# Swaps in a minibinder against a 4Fe-4S binding protein

An isoleucine on the edge of a β-sheet marked the middle of this site on the target, a 4Fe-4S binding protein from a Nitrososphaerales archaeon. The starting design was a 63-residue minibinder. Every structure and binding outcome here was computed, and none was measured.

Target sequence: MKLKLNYSRENIGKPILSDIILRTGIPINILEAKIEPNTGEMLIDVPTEGERLKEFSSLLQRAGVTVKEITRTIEIDRGKCITCGACVSPCPVKALAQDENWDIIFYEEKCIGCGICVYTCPVNAIRML

Starting binder: GILTEEEIEELFEELKENGELEIDDPSEANYFILYFLHHNPEFAIEVKKYPDSDRVRIKLLAQ

Structure prediction before any mutation:
Amino acid sequence: MKLKLNYSRENIGKPILSDIILRTGIPINILEAKIEPNTGEMLIDVPTEGERLKEFSSLLQRAGVTVKEITRTIEIDRGKCITCGACVSPCPVKALAQDENWDIIFYEEKCIGCGICVYTCPVNAIRML
Amino acid sequence: GILTEEEIEELFEELKENGELEIDDPSEANYFILYFLHHNPEFAIEVKKYPDSDRVRIKLLAQ
């Protein structure tokens, strides 16, 4: 599950996230971050769901970190798709590719919900869910 | 991967000298970024994963 984290002056500079990782045993993957002296934002991938994810998120929230679950993804209308590949190179995370038959492959686990491919598609075959 | 404090300081010096840092091991990258976050940073950074690998790019933000 992808989580968007926002740190404020009061909680930046404290070992909040490291302590939570140690307590829960749940590793994270940092996808993006912008960290400044008094503020920070991070996009992380937490390889869990359900009650363990709720526990992880609750611990962050109790420490004063703002947590938002990122659940946005795309859907490709295969009936409209013309296999042109216009969506492939603009994807900043390479969540879209073409196979040997030129069909568009979507790796949902890589998608960050940015919507670039929606605007790139010349036949409007891609929508944000 | 766990980084020692000496290795972290070396990475900080490389970041300051070059304005950017590239870490190939995602576990080491996570450790460095979390260390930076938790030690009340004196300067700003931006972190992005490369689209086609687990390598992480860290850039010093101009101020």

That isoleucine was the target's Ile30. The binder's second helix lay across it and reached the target's Tyr7, Leu17 and Ile35, while its second strand paired with the target's backbone at Leu31, Ala33 and Ile35. Each round began from the current lead, the best design up to that point.

## Round 1: L37F, N40D, E42L and V47Q

Predicted affinity after these swaps fell sharply relative to the starting design. No reliable complex emerged. The binder's helical Leu37 had rested against the target's Tyr7, Ile12 and Ile35, and its strand residue Val47 against Ala33, while loop positions 40 and 42 only grazed the target. A bulkier ring or a polar glutamine may have disturbed those nonpolar contacts, but the swaps could not be separated.

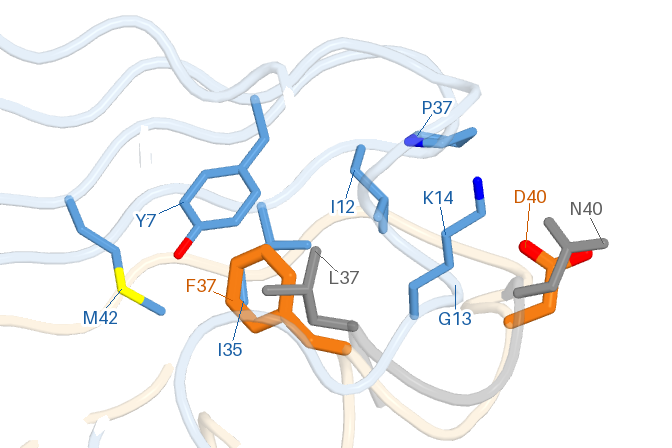
L37F and N40D near the target's Tyr7, Ile12, Ile35 and Pro37, with old side chains gray, new ones orange and target residues blue. Only one of the repeated predictions is pictured each time, with dashes for its possible hydrogen bonds; the discussion ignores those that don't recur across predictions.

## Round 2: A44S and V56F

Introduced together, these swaps improved predicted affinity. The binder's loop residue 44 touched the target's Glu36 as either alanine or serine. On the binder's third strand, Val56 had made no lasting contact, whereas Phe56 reached the target's Ile30. The added hydrophobic cover was a plausible cause, though neither swap was tested alone. This variant became the current lead.

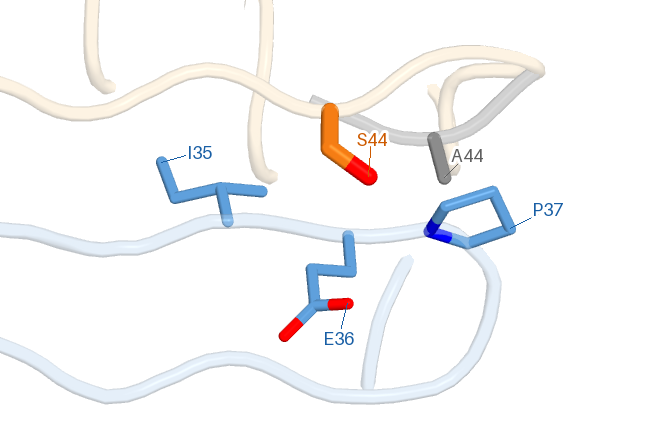
A44S beside the target's Ile35, Glu36 and Pro37.

## Round 3: K49V

The binder took K49V, and modelled binding weakened. Valine still touched the target's Leu31, but the backbone hydrogen bond that had paired the two strands there disappeared. A new backbone bond to the target's Lys110, and links from binder Lys48 to target Glu32 and Pro92, apparently did not compensate.

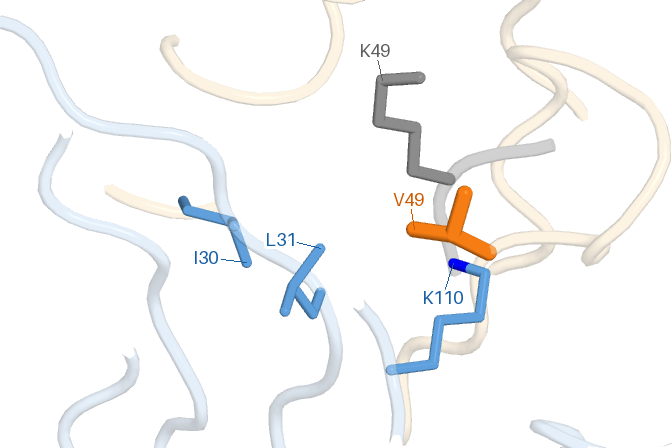
K49V with the target's Ile30, Leu31 and Lys110.

## Round 4: I33H, L34Y, F43L and L61R

With these swaps, computed affinity dropped far below that of the current lead. The complex could not be placed with confidence. The binder's helical Ile33 and Leu34 had covered the target's Ile30, with Leu34 also reaching Leu17, so polar rings may have suited that patch poorly. The loop swaps could also have contributed: binder Leu61 had leaned on target Lys34, and Phe43 had made only glancing contact.

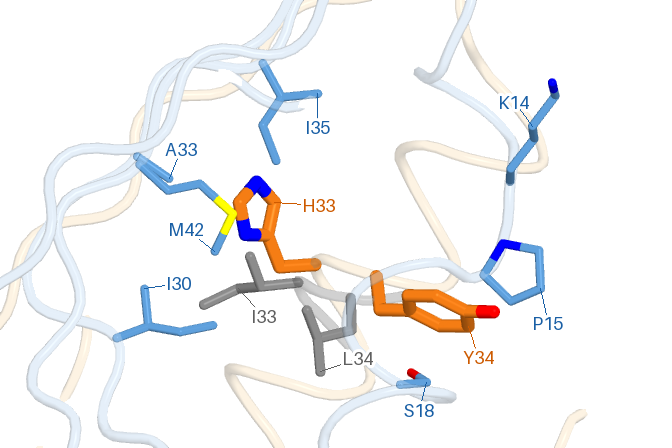
L34Y and I33H, laid onto the earlier design's pose, near the target's Pro15, Ile30 and Ile35.

## Round 5: N30D, L34S, F43P and K48G

Placed in the binder, this set severely compromised predicted affinity. Again the pose was uncertain. The binder's Asn30 had hydrogen-bonded to the backbone of target Ile28, and aspartate lacks its amide donor. Serine removed most of Leu34's nonpolar surface, while proline and glycine at the peripheral positions 43 and 48 may have unsettled the binder's fold.

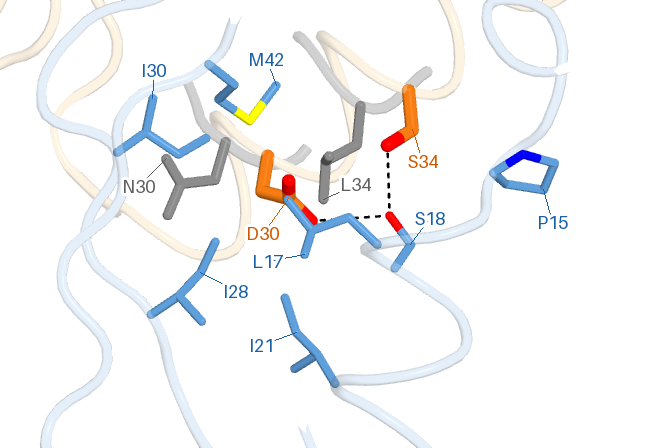
N30D and L34S facing the target's Leu17, Ile28 and Ile30.

## Round 6: E46L

E46L had no net effect on modelled binding. On the binder's pairing strand, Glu46 had only brushed the target's Ala33 and Lys34, while leucine settled against Lys34. The extra contact brought no evident benefit, and the swap was not kept.

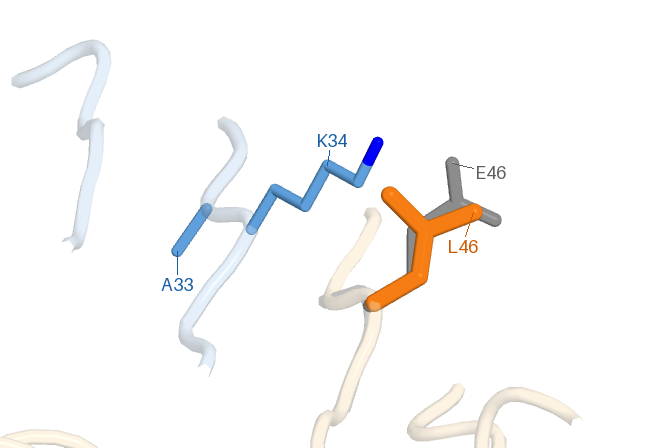
E46L next to the target's Ala33 and Lys34.

## Round 7: L37W and P51N

Expected affinity fell steeply after this pair. No dependable pose was found. The binder's loop residue Pro51 had no stable target contact in the current lead, so suspicion fell on tryptophan crowding the space between the target's Tyr7, Ile12 and Ile35. An effect of P51N on the loop remained possible.

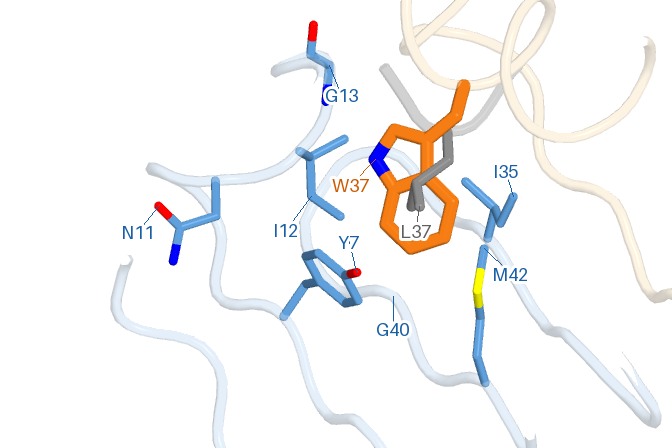
L37W among the target's Tyr7, Ile12, Ile35 and Met42.

## Round 8: L34E

On its own, L34E left predicted affinity greatly reduced. Glutamate still touched the target's Leu17 and formed hydrogen bonds with Ser18, but no longer reached Ile30. Nearby, binder Leu37 lost its contact with target Tyr7 and its backbone bond to Gly13. Putting a charge into this hydrophobic patch probably cost more than the new bonds returned.

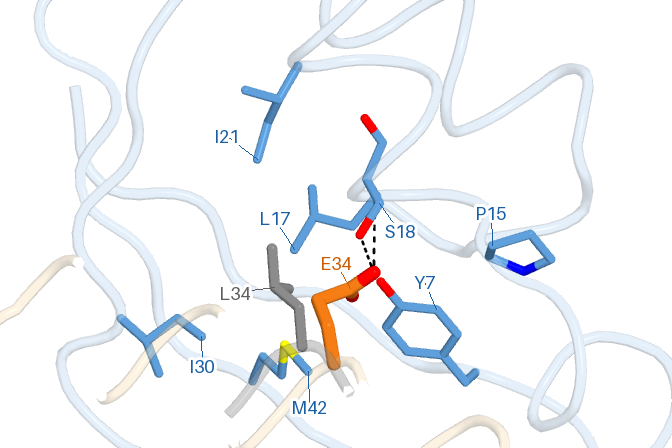
L34E near the target's Leu17, Ser18 and Ile30.

## Round 9: I45A

The strand swap I45A impaired computed binding. The binder kept its backbone pairing with the target's Ile35, but alanine was too short to lie against that side chain. New contacts from binder Asn40 to target Pro37 did not make up the difference, suggesting that position 45 contributed more than its backbone.

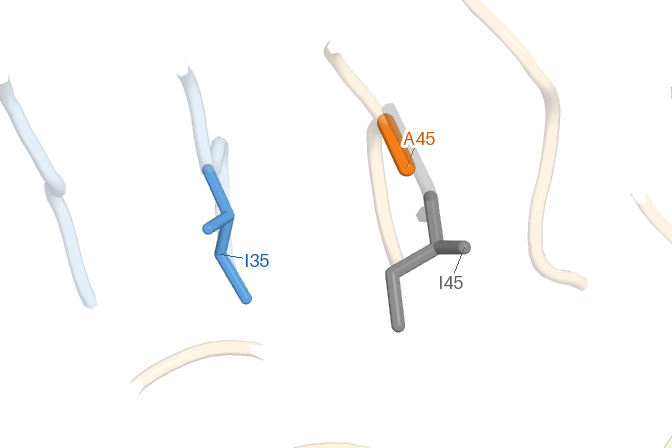
I45A opposite the target's Ile35.

## Round 10: F36E and F56Y

Predicted affinity decreased following these swaps. The binder's helical Phe36 had rested on the target's Ile35, and glutamate let go of it. Tyr56 stayed on the target's Ile30 and added a hydrogen bond to its backbone, while binder Leu37 lost its bond to Gly13. Removing the ring at position 36 seemed the likelier cause, although that was not isolated.

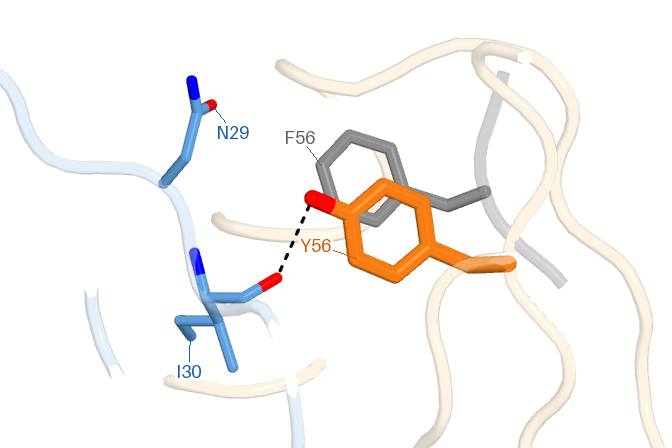
F56Y beside the target's Asn29 and Ile30.

## Round 11: L37F and I45N

Together, these swaps gave a far poorer predicted affinity. The model offered no trustworthy arrangement of the two chains. Both original binder side chains had touched the target's Ile35, and one became bulkier while the other became polar. Every variant with an aromatic residue at position 37 had fared badly, though each also carried other swaps.

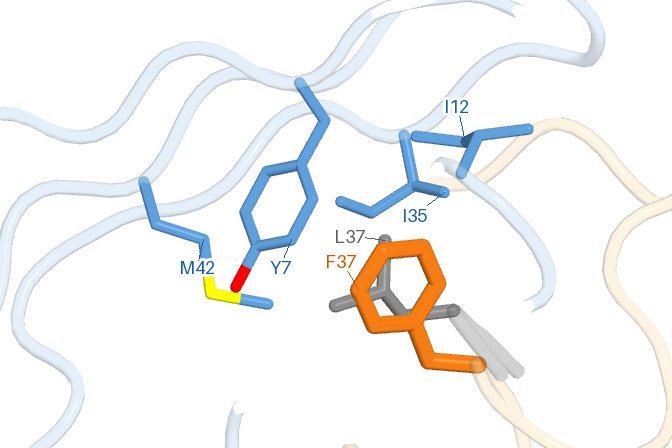
L37F near the target's Tyr7, Ile12 and Ile35.

## Round 12: H38E

H38E brought a large enhancement in modelled binding. The binder's helical His38 had lain against the target's Lys14, Pro15 and Ser18, hydrogen-bonding to the serine. Glutamate kept that bond and the Lys14 and Pro15 contacts, and added hydrogen bonds to the backbone of Leu17 and Ser18. The target's Ile12 also exchanged binder Leu37 for Pro41 as a partner.

Leu17 and Ser18 sit at the start of a target helix, where backbone NH groups lack partners within the helix. The carboxylate probably capped that end. This variant became the current lead.

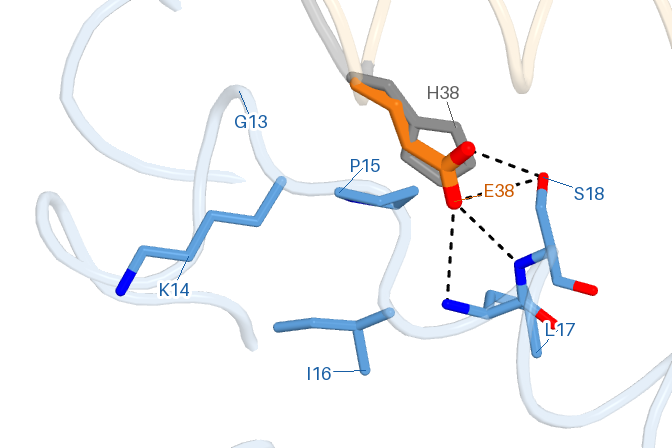
H38E with the target's Lys14, Pro15, Leu17 and Ser18.

## Round 13: D52Y

Computed affinity was maintained with D52Y. The binder's loop residue Asp52 had scarcely reached the target's Tyr107, whereas tyrosine lay on Pro92. This peripheral contact seemed to add little, and the current lead stood.

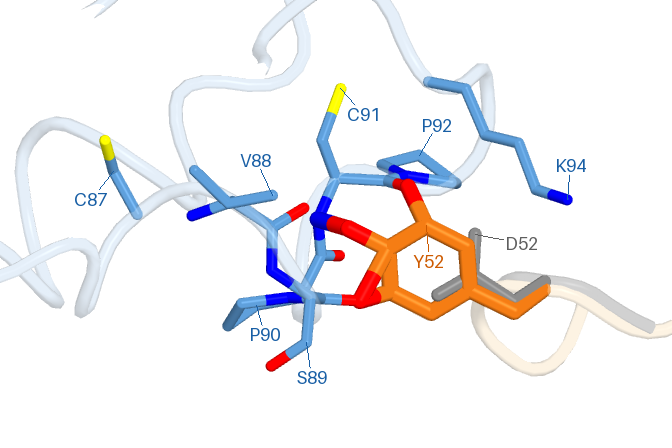
D52Y, with the old binder laid onto the new pose, near the target's Pro90, Pro92 and Lys94.

## Round 14: L15I, L21I, N30Q and D52Y

This combination raised predicted affinity. Binder positions 15 and 21, in the first helix and first strand, stayed away from the target. Like asparagine, the binder's Gln30 hydrogen-bonded to the backbone of target Ile28 and Ile30, but the longer side chain also touched Asn29. Binder Tyr52 now rested on target Tyr107.

Since D52Y alone had been neutral, N30Q was an attractive explanation, but the swaps may have acted jointly. All were carried into the current lead.

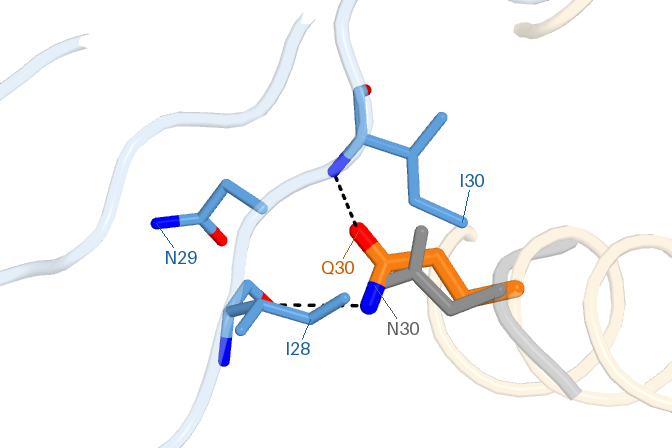
N30Q along the target's Ile28, Asn29 and Ile30.

## Round 15: Q30S, L37V, P41M and F43Q

These swaps were followed by a severe loss of modelled binding. The binder's Ser30 no longer reached the target's Ile28 or Asn29, and Met41 gave up proline's contacts with Ile12 and Ile35. Val37 preserved leucine's contacts, and position 43 stayed marginal. Binder Lys49 and Phe56 also stopped resting on target Leu31 and Ile30, respectively, so the loss appeared to be spread across the interface.

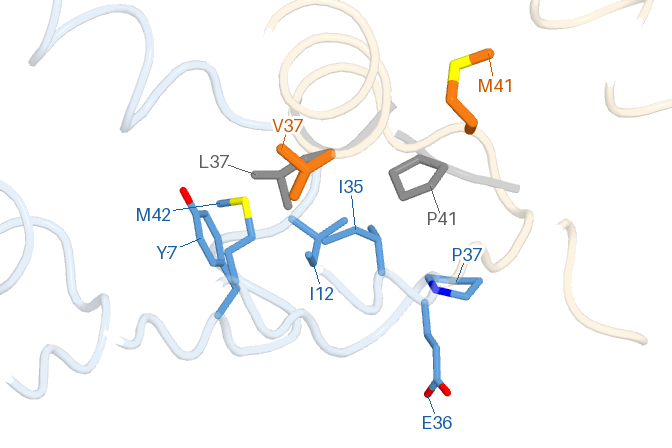
L37V and P41M near the target's Tyr7, Ile12 and Ile35.

## Round 16: I33T

Predicted affinity held roughly level after I33T. The binder's threonine, β-branched like isoleucine, still touched the target's Ile30. Binder Ile45 lost its side-chain contact with target Ile35, and the contacts did not explain why this cost so little compared with I45A. The swap was not kept.

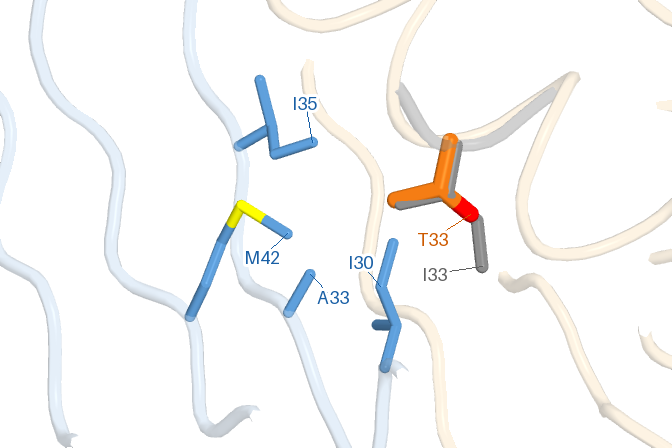
I33T, with the old binder laid onto the new pose, near the target's Ile30, Ala33 and Ile35.

## The final design

The best design came from round 14 and carried L15I, L21I, N30Q, H38E, A44S, D52Y and V56F. Its interface was modelled with confidence, and its predicted binding far exceeded that of the starting design.

Final binder: GILTEEEIEELFEEIKENGEIEIDDPSEAQYFILYFLEHNPEFSIEVKKYPYSDRFRIKLLAQ

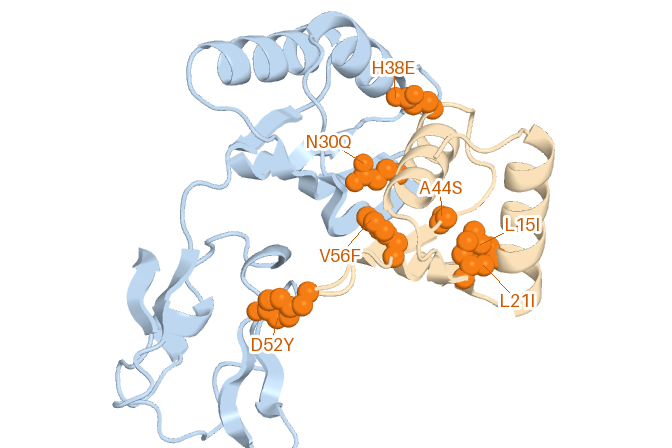
The whole final complex, with the target pale blue, the binder pale orange and side chains that differ from the start as orange spheres.

## What this target wants from a binder

The predictions most clearly favored glutamate at binder position 38, facing the start of the target helix at Leu17 and Ser18. They also favored keeping the backbone pairing of binder Ile45, Val47 and Lys49 with target Ile35, Ala33 and Leu31, with a substantial hydrophobic side chain at 45.

Around this, they favored nonpolar cover from the binder: Leu34 on target Leu17, Phe56 on Ile30, and Phe36, Leu37 and Pro41 around Ile35. An amide at binder position 30, glutamine in the best design, suited the target's exposed backbone at Ile28 and Ile30. Support for positions 30, 36, 37, 41 and 56 came only from combined swaps. Positions 33, 46 and 52 each tolerated the single swap tried.

The predictions argued against a negative charge at binder position 34, alanine at 45, valine at 49 and, less certainly, aromatic bulk at 37. New hydrogen bonds did not rescue variants that gave up hydrophobic cover or strand pairing.